Scientist: The target is a phosphatase from Actinomycetota, possibly a single domain of it.

Target sequence: MDGTIIDSEPLWLQAEIQVMAELGCHWDEQDQINCLGGPMERTEKYMQDRSGNVKPYGYFGQRLNEVMKLKFVKDLELIPNALELIKKSKEAGLKTALVTASGRELMNSALTRFPENSFDIAISRDDVANSKPHPEPYLMAAERLKVKIDECLVLEDSMTGVRAGLDSGAQVVAISHIISIANEENLRVISNLSEITFKQLVEWYPFLDRAVRHDR

Starting minibinder: MKLIRLVLEDATGDGAWLNVQLISRVKKGFKVSYLQVDLPVEEGETLDEVIEKAEKELEKIAKKYPVAHADVYVGGVYAALFPNEEVIKKVLAQ

All structures and binding effects here are inferred by computation, not measured.

What does the binder substitution Ala70→Tyr do? The alanine sits on strand 4, with no steady target contact.

Colleague: Predicted binding is reduced. The tyrosine finds no lasting partner either, while binder Trp17 loses target Thr160 and Arg163, and binder Gln21 switches hydrogen-bond partners. The bulky ring may disturb its surroundings. The starting sequence remains the working design.

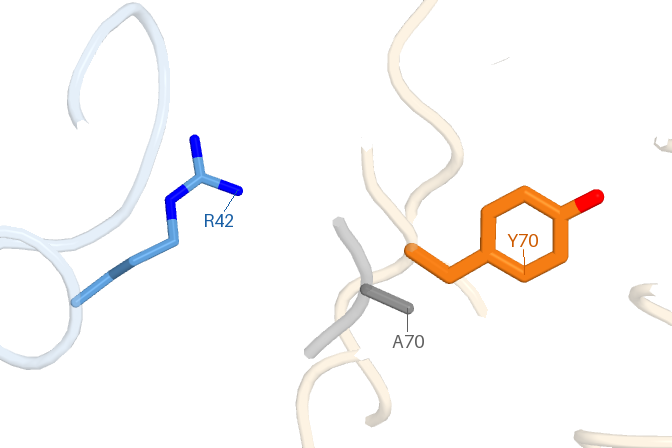
Ala70→Tyr near target Arg42, with the old side chain gray, the new one orange and target residues blue. The close-ups each come from a single predicted structure, whose polar contacts are dashed; a bond that most other predictions lack is treated as absent in the text.

Scientist: On strand 2, binder Asn19 rests against target Met159. What about Asn19→Arg?

Colleague: That mutant is expected to be a weaker binder, and it is dropped. Its placement on the target is uncertain, so I can only suggest that a long, charged side chain fits poorly beside the methionine.

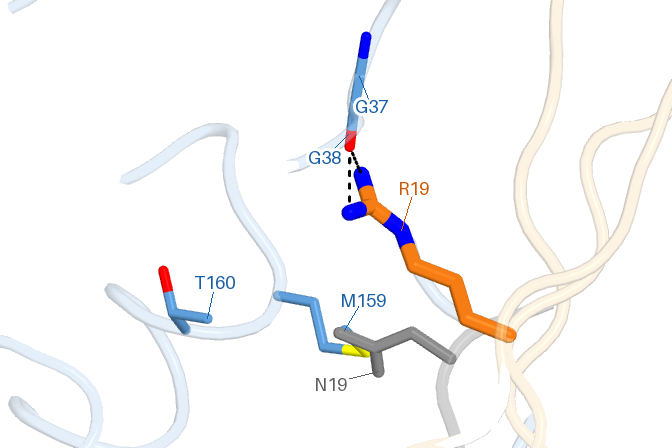
Asn19→Arg with target Gly37, Gly38, Met159 and Thr160.

Scientist: Gly76, in a binder loop, just grazes target Pro133. How does Gly76→Leu fare?

Colleague: It underperforms badly in silico, so the glycine stays. No reliable bound arrangement emerges to explain why. Perhaps a branched, purely nonpolar side chain is a poor match for this patch.

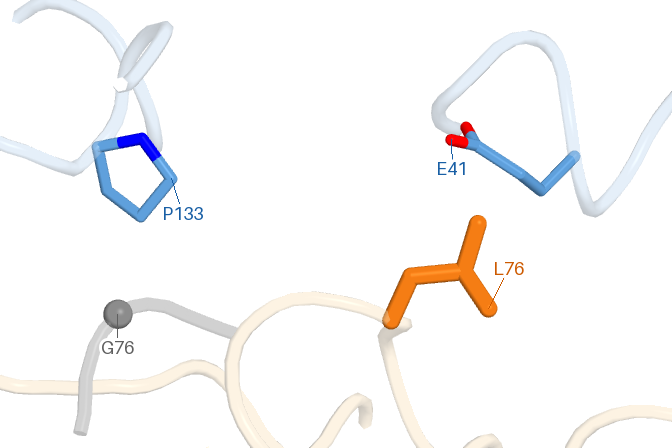
Gly76→Leu laid onto the earlier design's pose, with target Glu41 and Pro133.

Scientist: And Leu6→Met? That loop leucine has no consistent contact with the target.

Colleague: Predicted affinity increases, and Met6 enters the working design. It lies against target Glu41, although binder Trp17 loses target Thr160. The flexible, unbranched side chain may reach the glutamate more easily.

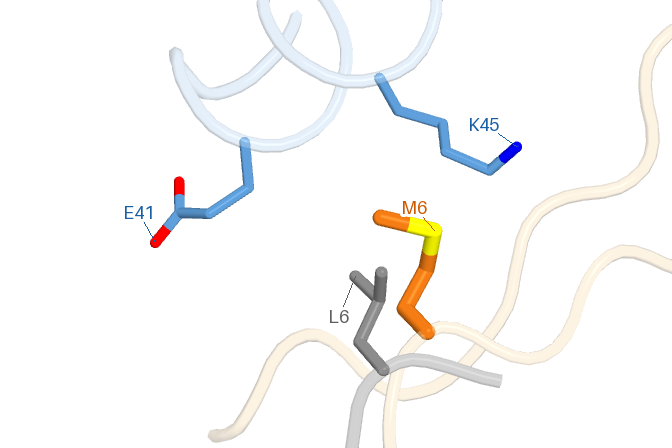
Leu6→Met with target Glu41 and Lys45.

Scientist: In that design, Leu22 on strand 2 only brushes target Ile179. What happens with Leu22→Arg?

Colleague: Predicted binding is essentially unchanged, and Leu22 is retained. The arginine makes no steady target contact, and contacts elsewhere are both gained and lost. The leucine's light touch probably contributes little.

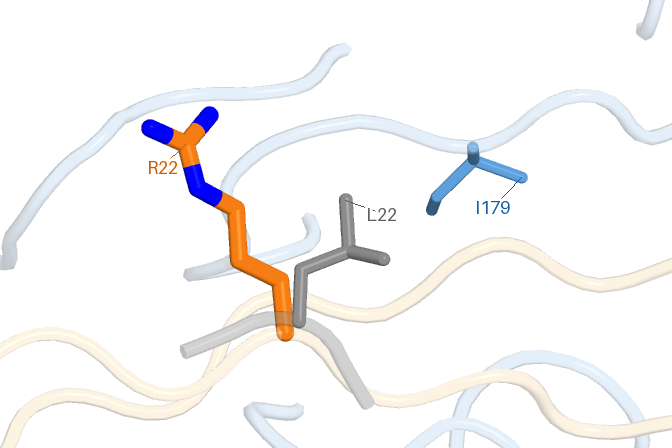
Leu22→Arg with target Ile179.

Scientist: Binder Leu81, on strand 5, leans on target Arg42. What does Leu81→Glu give?

Colleague: The modelled interface deteriorates, so the leucine stays. The glutamate still touches Arg42 but forms no salt bridge, and binder Asp71 loses its packing against that arginine. A second acid near Asp71 may be unfavorable. An opposite charge nearby does not guarantee a useful pair.

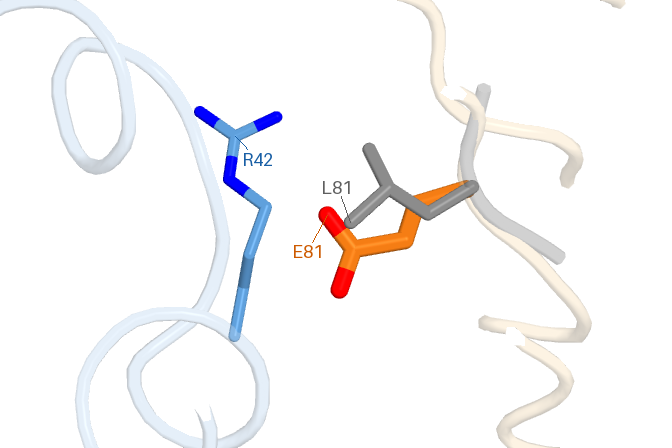
Leu81→Glu with target Arg42.

Scientist: Tyr34 on binder strand 3 contacts target Met159, and its backbone hydrogen-bonds to those of target His177 and Ile179. What about Tyr34→Val?

Colleague: Predicted affinity decreases, and the substitution is set aside. Valine keeps both the backbone pairing and the Met159 contact, but binder Tyr73 loses target Pro133, among other shifts. The larger ring may fill the space better and help seat the surrounding sheet.

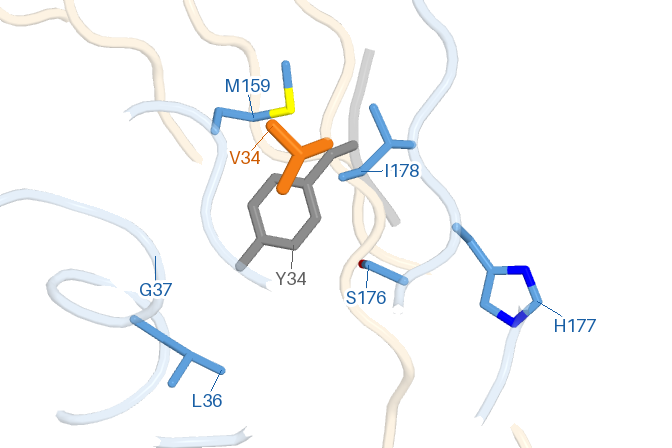
Tyr34→Val with target Leu36, Gly37, Met159 and Ser176 through Ile178.

Scientist: On binder helix 2, Leu92 meets target Glu29, Gln30 and Ile33. How does Leu92→Phe compare?

Colleague: It performs about equally in silico, leaving the working design as it is. Phenylalanine touches the same residues, which suggests that either hydrophobic side chain can cover this part of the target helix.

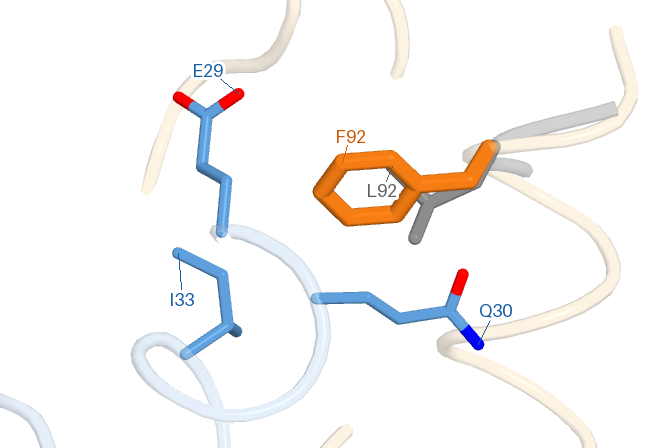
Leu92→Phe with target Glu29, Gln30 and Ile33.

Scientist: Phe30 on binder strand 3 lies along that helix too, contacting target Glu29, Gln32 and Ile33, plus Leu36 just beyond it. What comes of Phe30→Tyr?

Colleague: A weaker binder is expected, so Phe30 remains. Tyrosine holds on to only Glu29 and Ile33, and binder Val32 also loses target Leu36. Accommodating the polar hydroxyl probably shifts the ring away from this largely hydrophobic patch.

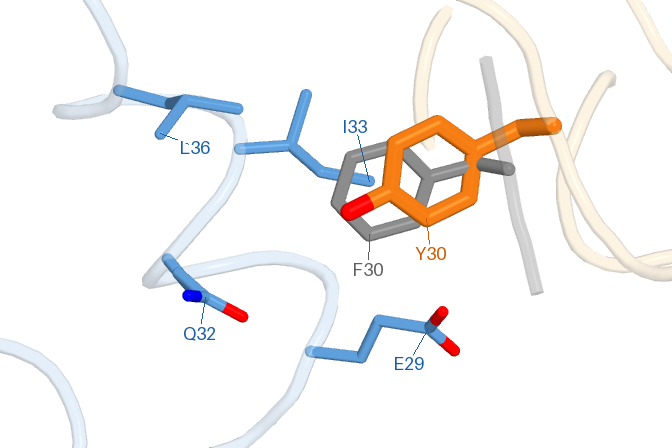
Phe30→Tyr with target Glu29, Gln32, Ile33 and Leu36.

Scientist: Further along the strand, Leu35 touches target Ser180. And Leu35→Phe?

Colleague: Predicted affinity holds about level, and the leucine is kept. The ring reaches target Ile178 and Ile179 as well as Ser180, while binder Ile23 trades target Ile33 for Leu36 and binder Lys31 loses target His177. Those shifts may offset the wider local contact.

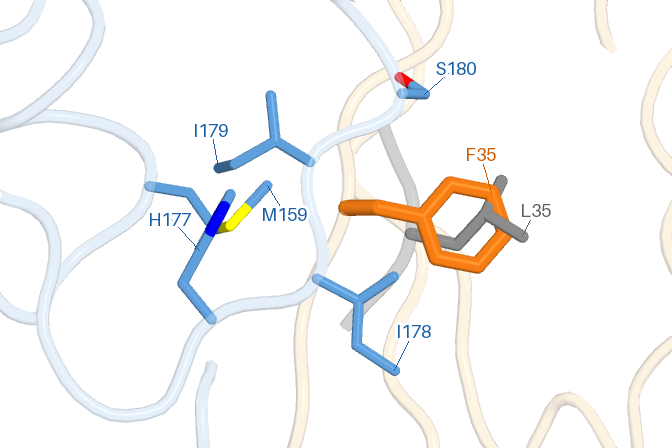
Leu35→Phe with target Met159 and His177 through Ser180.

Scientist: Binder Tyr78, on strand 5, sits against target Pro39, Glu41 and Arg42. What is the effect of Tyr78→Arg?

Colleague: Predicted binding is sharply reduced, and the tyrosine stays. The mutant cannot be placed on the target with confidence. Plausibly it loses a flat surface against the proline while bringing positive charge close to Arg42.

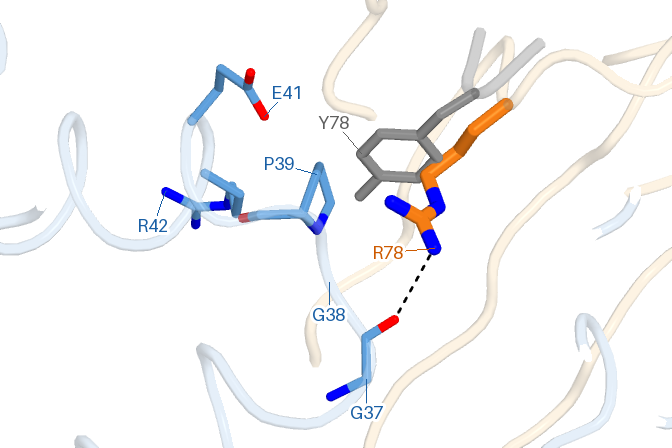
Tyr78→Arg with target Gly37, Gly38, Pro39, Glu41 and Arg42.

Scientist: Back at binder Gly76, with its faint contact to target Pro133, what does Gly76→Tyr do?

Colleague: The modelled interface improves, and Tyr76 joins Met6 in the working design. It spreads across target Pro133, His134, Pro135 and Asp167, and hydrogen-bonds to the aspartate. Aromatic rings stack well on prolines, so a flat ring with a polar tip likely supplies what leucine cannot.

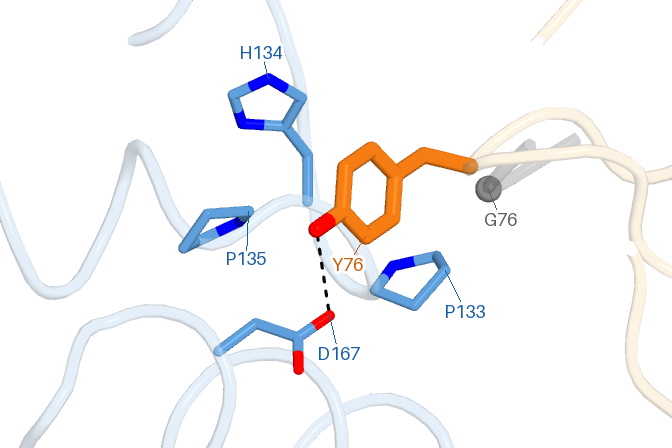
Gly76→Tyr with target Pro133, His134, Pro135 and Asp167.

Scientist: With that tyrosine on the target's proline patch and bonded to Asp167, what follows from Tyr76→Lys?

Colleague: Predicted affinity decreases steeply, so Tyr76 is kept. Lysine makes no stable target contact, even with Asp167. Binder strand 3 also loosens, with its Tyr34 leaving target Met159 and its Gln36 losing the backbone pairing with target Ser180. A flexible positive charge apparently cannot replace the ring.

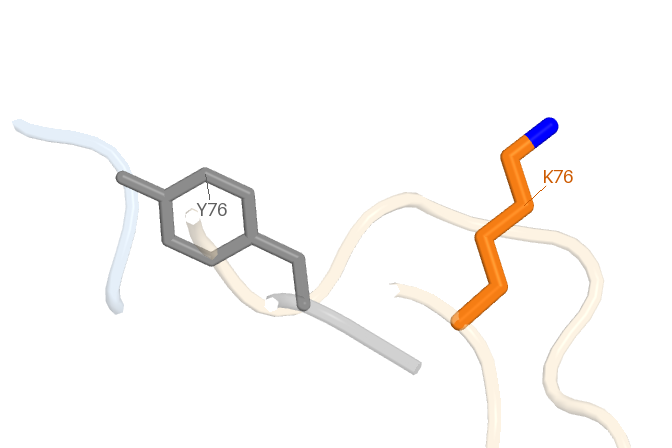
Tyr76→Lys with the old binder laid onto the new pose and no target residue close enough to draw.

Scientist: Pro83 on binder strand 5 has no regular partner on the target. What about Pro83→Val?

Colleague: This mutant outperforms the working design in silico and replaces it. Valine only skims target Asn34. Elsewhere, binder Met6 gains target Lys45 and binder Gln36 gains a backbone hydrogen bond with target Ala182, though some other contacts go. The benefit may be indirect, since valine suits a strand and restores the backbone NH that proline lacks.

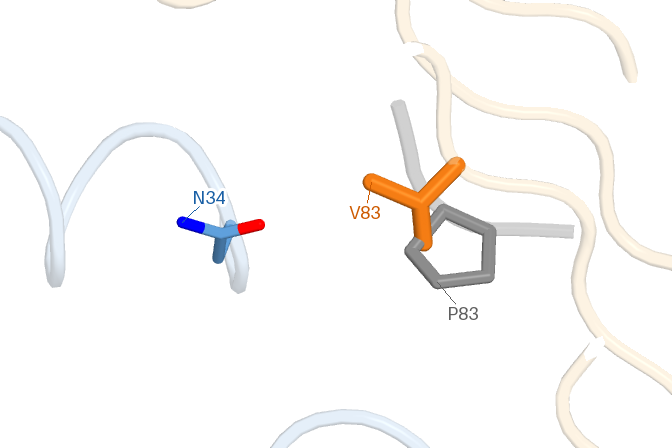
Pro83→Val with target Asn34.

Scientist: Ile23 on binder strand 2 contacts target Ile33. How does Ile23→Thr turn out?

Colleague: There is no real change in predicted binding, and isoleucine stays. Threonine still meets Ile33, perhaps because its similarly branched shape preserves enough of the packing.

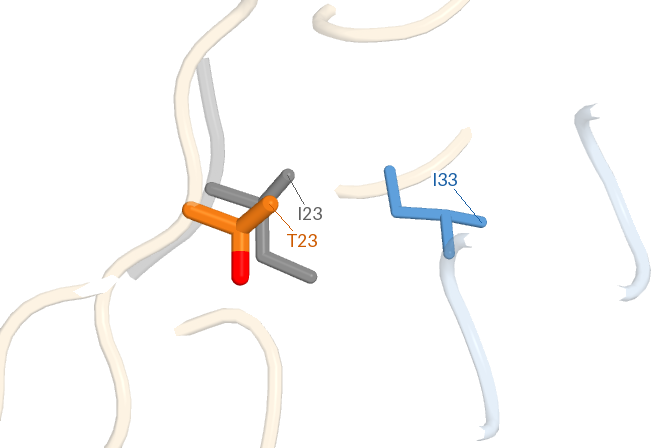
Ile23→Thr with target Ile33.

Scientist: On the same strand, Arg25 forms a salt bridge with target Glu29. What happens with Arg25→Ala?

Colleague: The mutant is expected to bind about as well, and it is not adopted. Alanine has no steady target contact, and binder Phe30 loses Glu29 too. The bridge seems to add little, possibly because pairing the charges barely repays the cost of taking them from water.

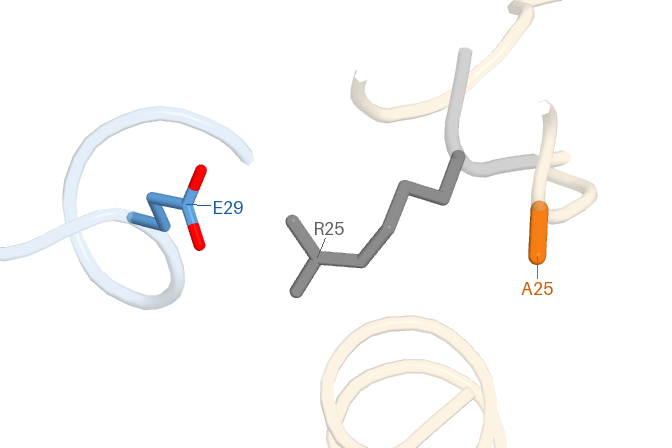
Arg25→Ala with target Glu29.

Scientist: Returning to binder Asn19, still against target Met159, what does Asn19→Leu give?

Colleague: The modelled interface deteriorates severely, so asparagine remains. Leucine keeps the Met159 contact, but hydrogen bonds from binder Gln21, Ser33 and Gln36 to target Arg42, His177 and Arg163, respectively, disappear. Together with the arginine mutant, this suggests that the site needs a compact, neutral, polar side chain.

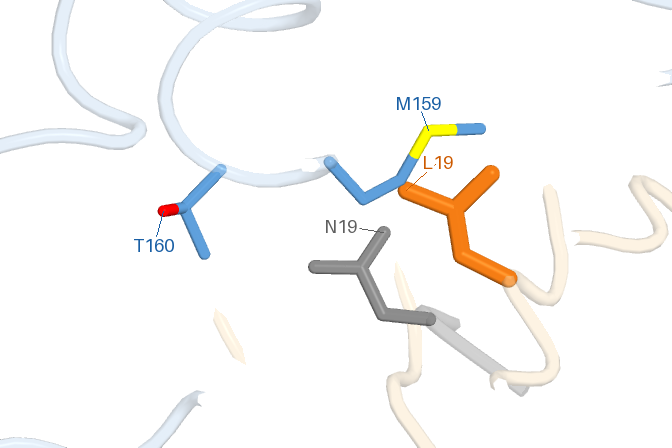
Asn19→Leu with target Met159 and Thr160.

Scientist: Binder Met6 now touches target Glu41 and Lys45. What about the reversal, Met6→Leu?

Colleague: Predicted binding is roughly unchanged, and the working design keeps methionine. Leucine retains Lys45 but not Glu41. Methionine's earlier advantage may depend on the rest of the sequence, mattering less with Tyr76 and Val83 present.

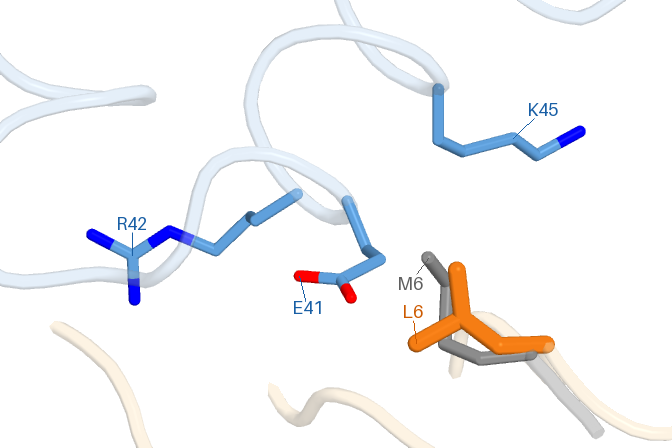
Met6→Leu with target Glu41, Arg42 and Lys45.

Scientist: Which design comes out best overall?

Colleague: The one carrying Leu6→Met, Gly76→Tyr and Pro83→Val. It is expected to be a much stronger binder than the starting design, and its interface is predicted with confidence.

Final sequence: MKLIRMVLEDATGDGAWLNVQLISRVKKGFKVSYLQVDLPVEEGETLDEVIEKAEKELEKIAKKYPVAHADVYVGYVYAALFVNEEVIKKVLAQ

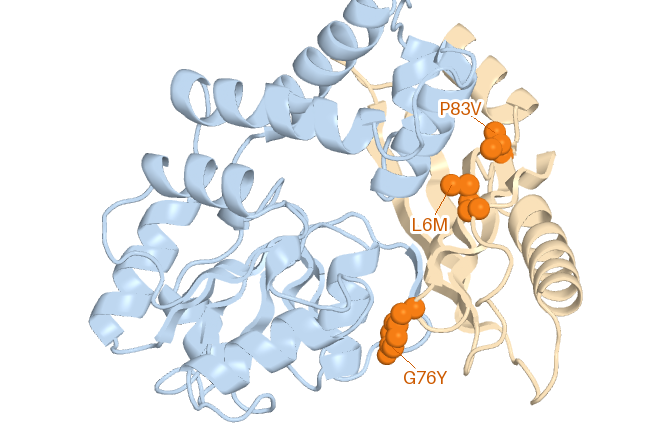
The whole final complex, with the target pale blue, the binder pale orange and the substituted side chains Met6, Tyr76 and Val83 as orange spheres.

Scientist: So what does this target want from a binder?

Colleague: The predictions favor a binder strand that pairs, through the backbones of Tyr34 and Gln36, with the target stretch from His177 to Ala182, supported by well-placed aromatic rings. Binder Phe30 covers target Ile33, binder Tyr34 meets target Met159, and binder Tyr78 lies on target Pro39, Glu41 and Arg42. Binder Tyr76 covers target Pro133 through Pro135 and hydrogen-bonds to Asp167.

They also favor a small polar asparagine at binder position 19, leucine over an acid at 81, and a strand-friendly valine over proline at 83. Methionine at 6 helps in only one of the two backgrounds. Binder positions 22, 23, 25, 35 and 92 tolerate their substitutions without predicted gain.

The changes to avoid, by these predictions, are replacing the binder's rings at 76 or 78 with positive charges, putting leucine at 76, shrinking Tyr34 to valine, adding a hydroxyl to Phe30, and making position 19 long and charged or hydrophobic.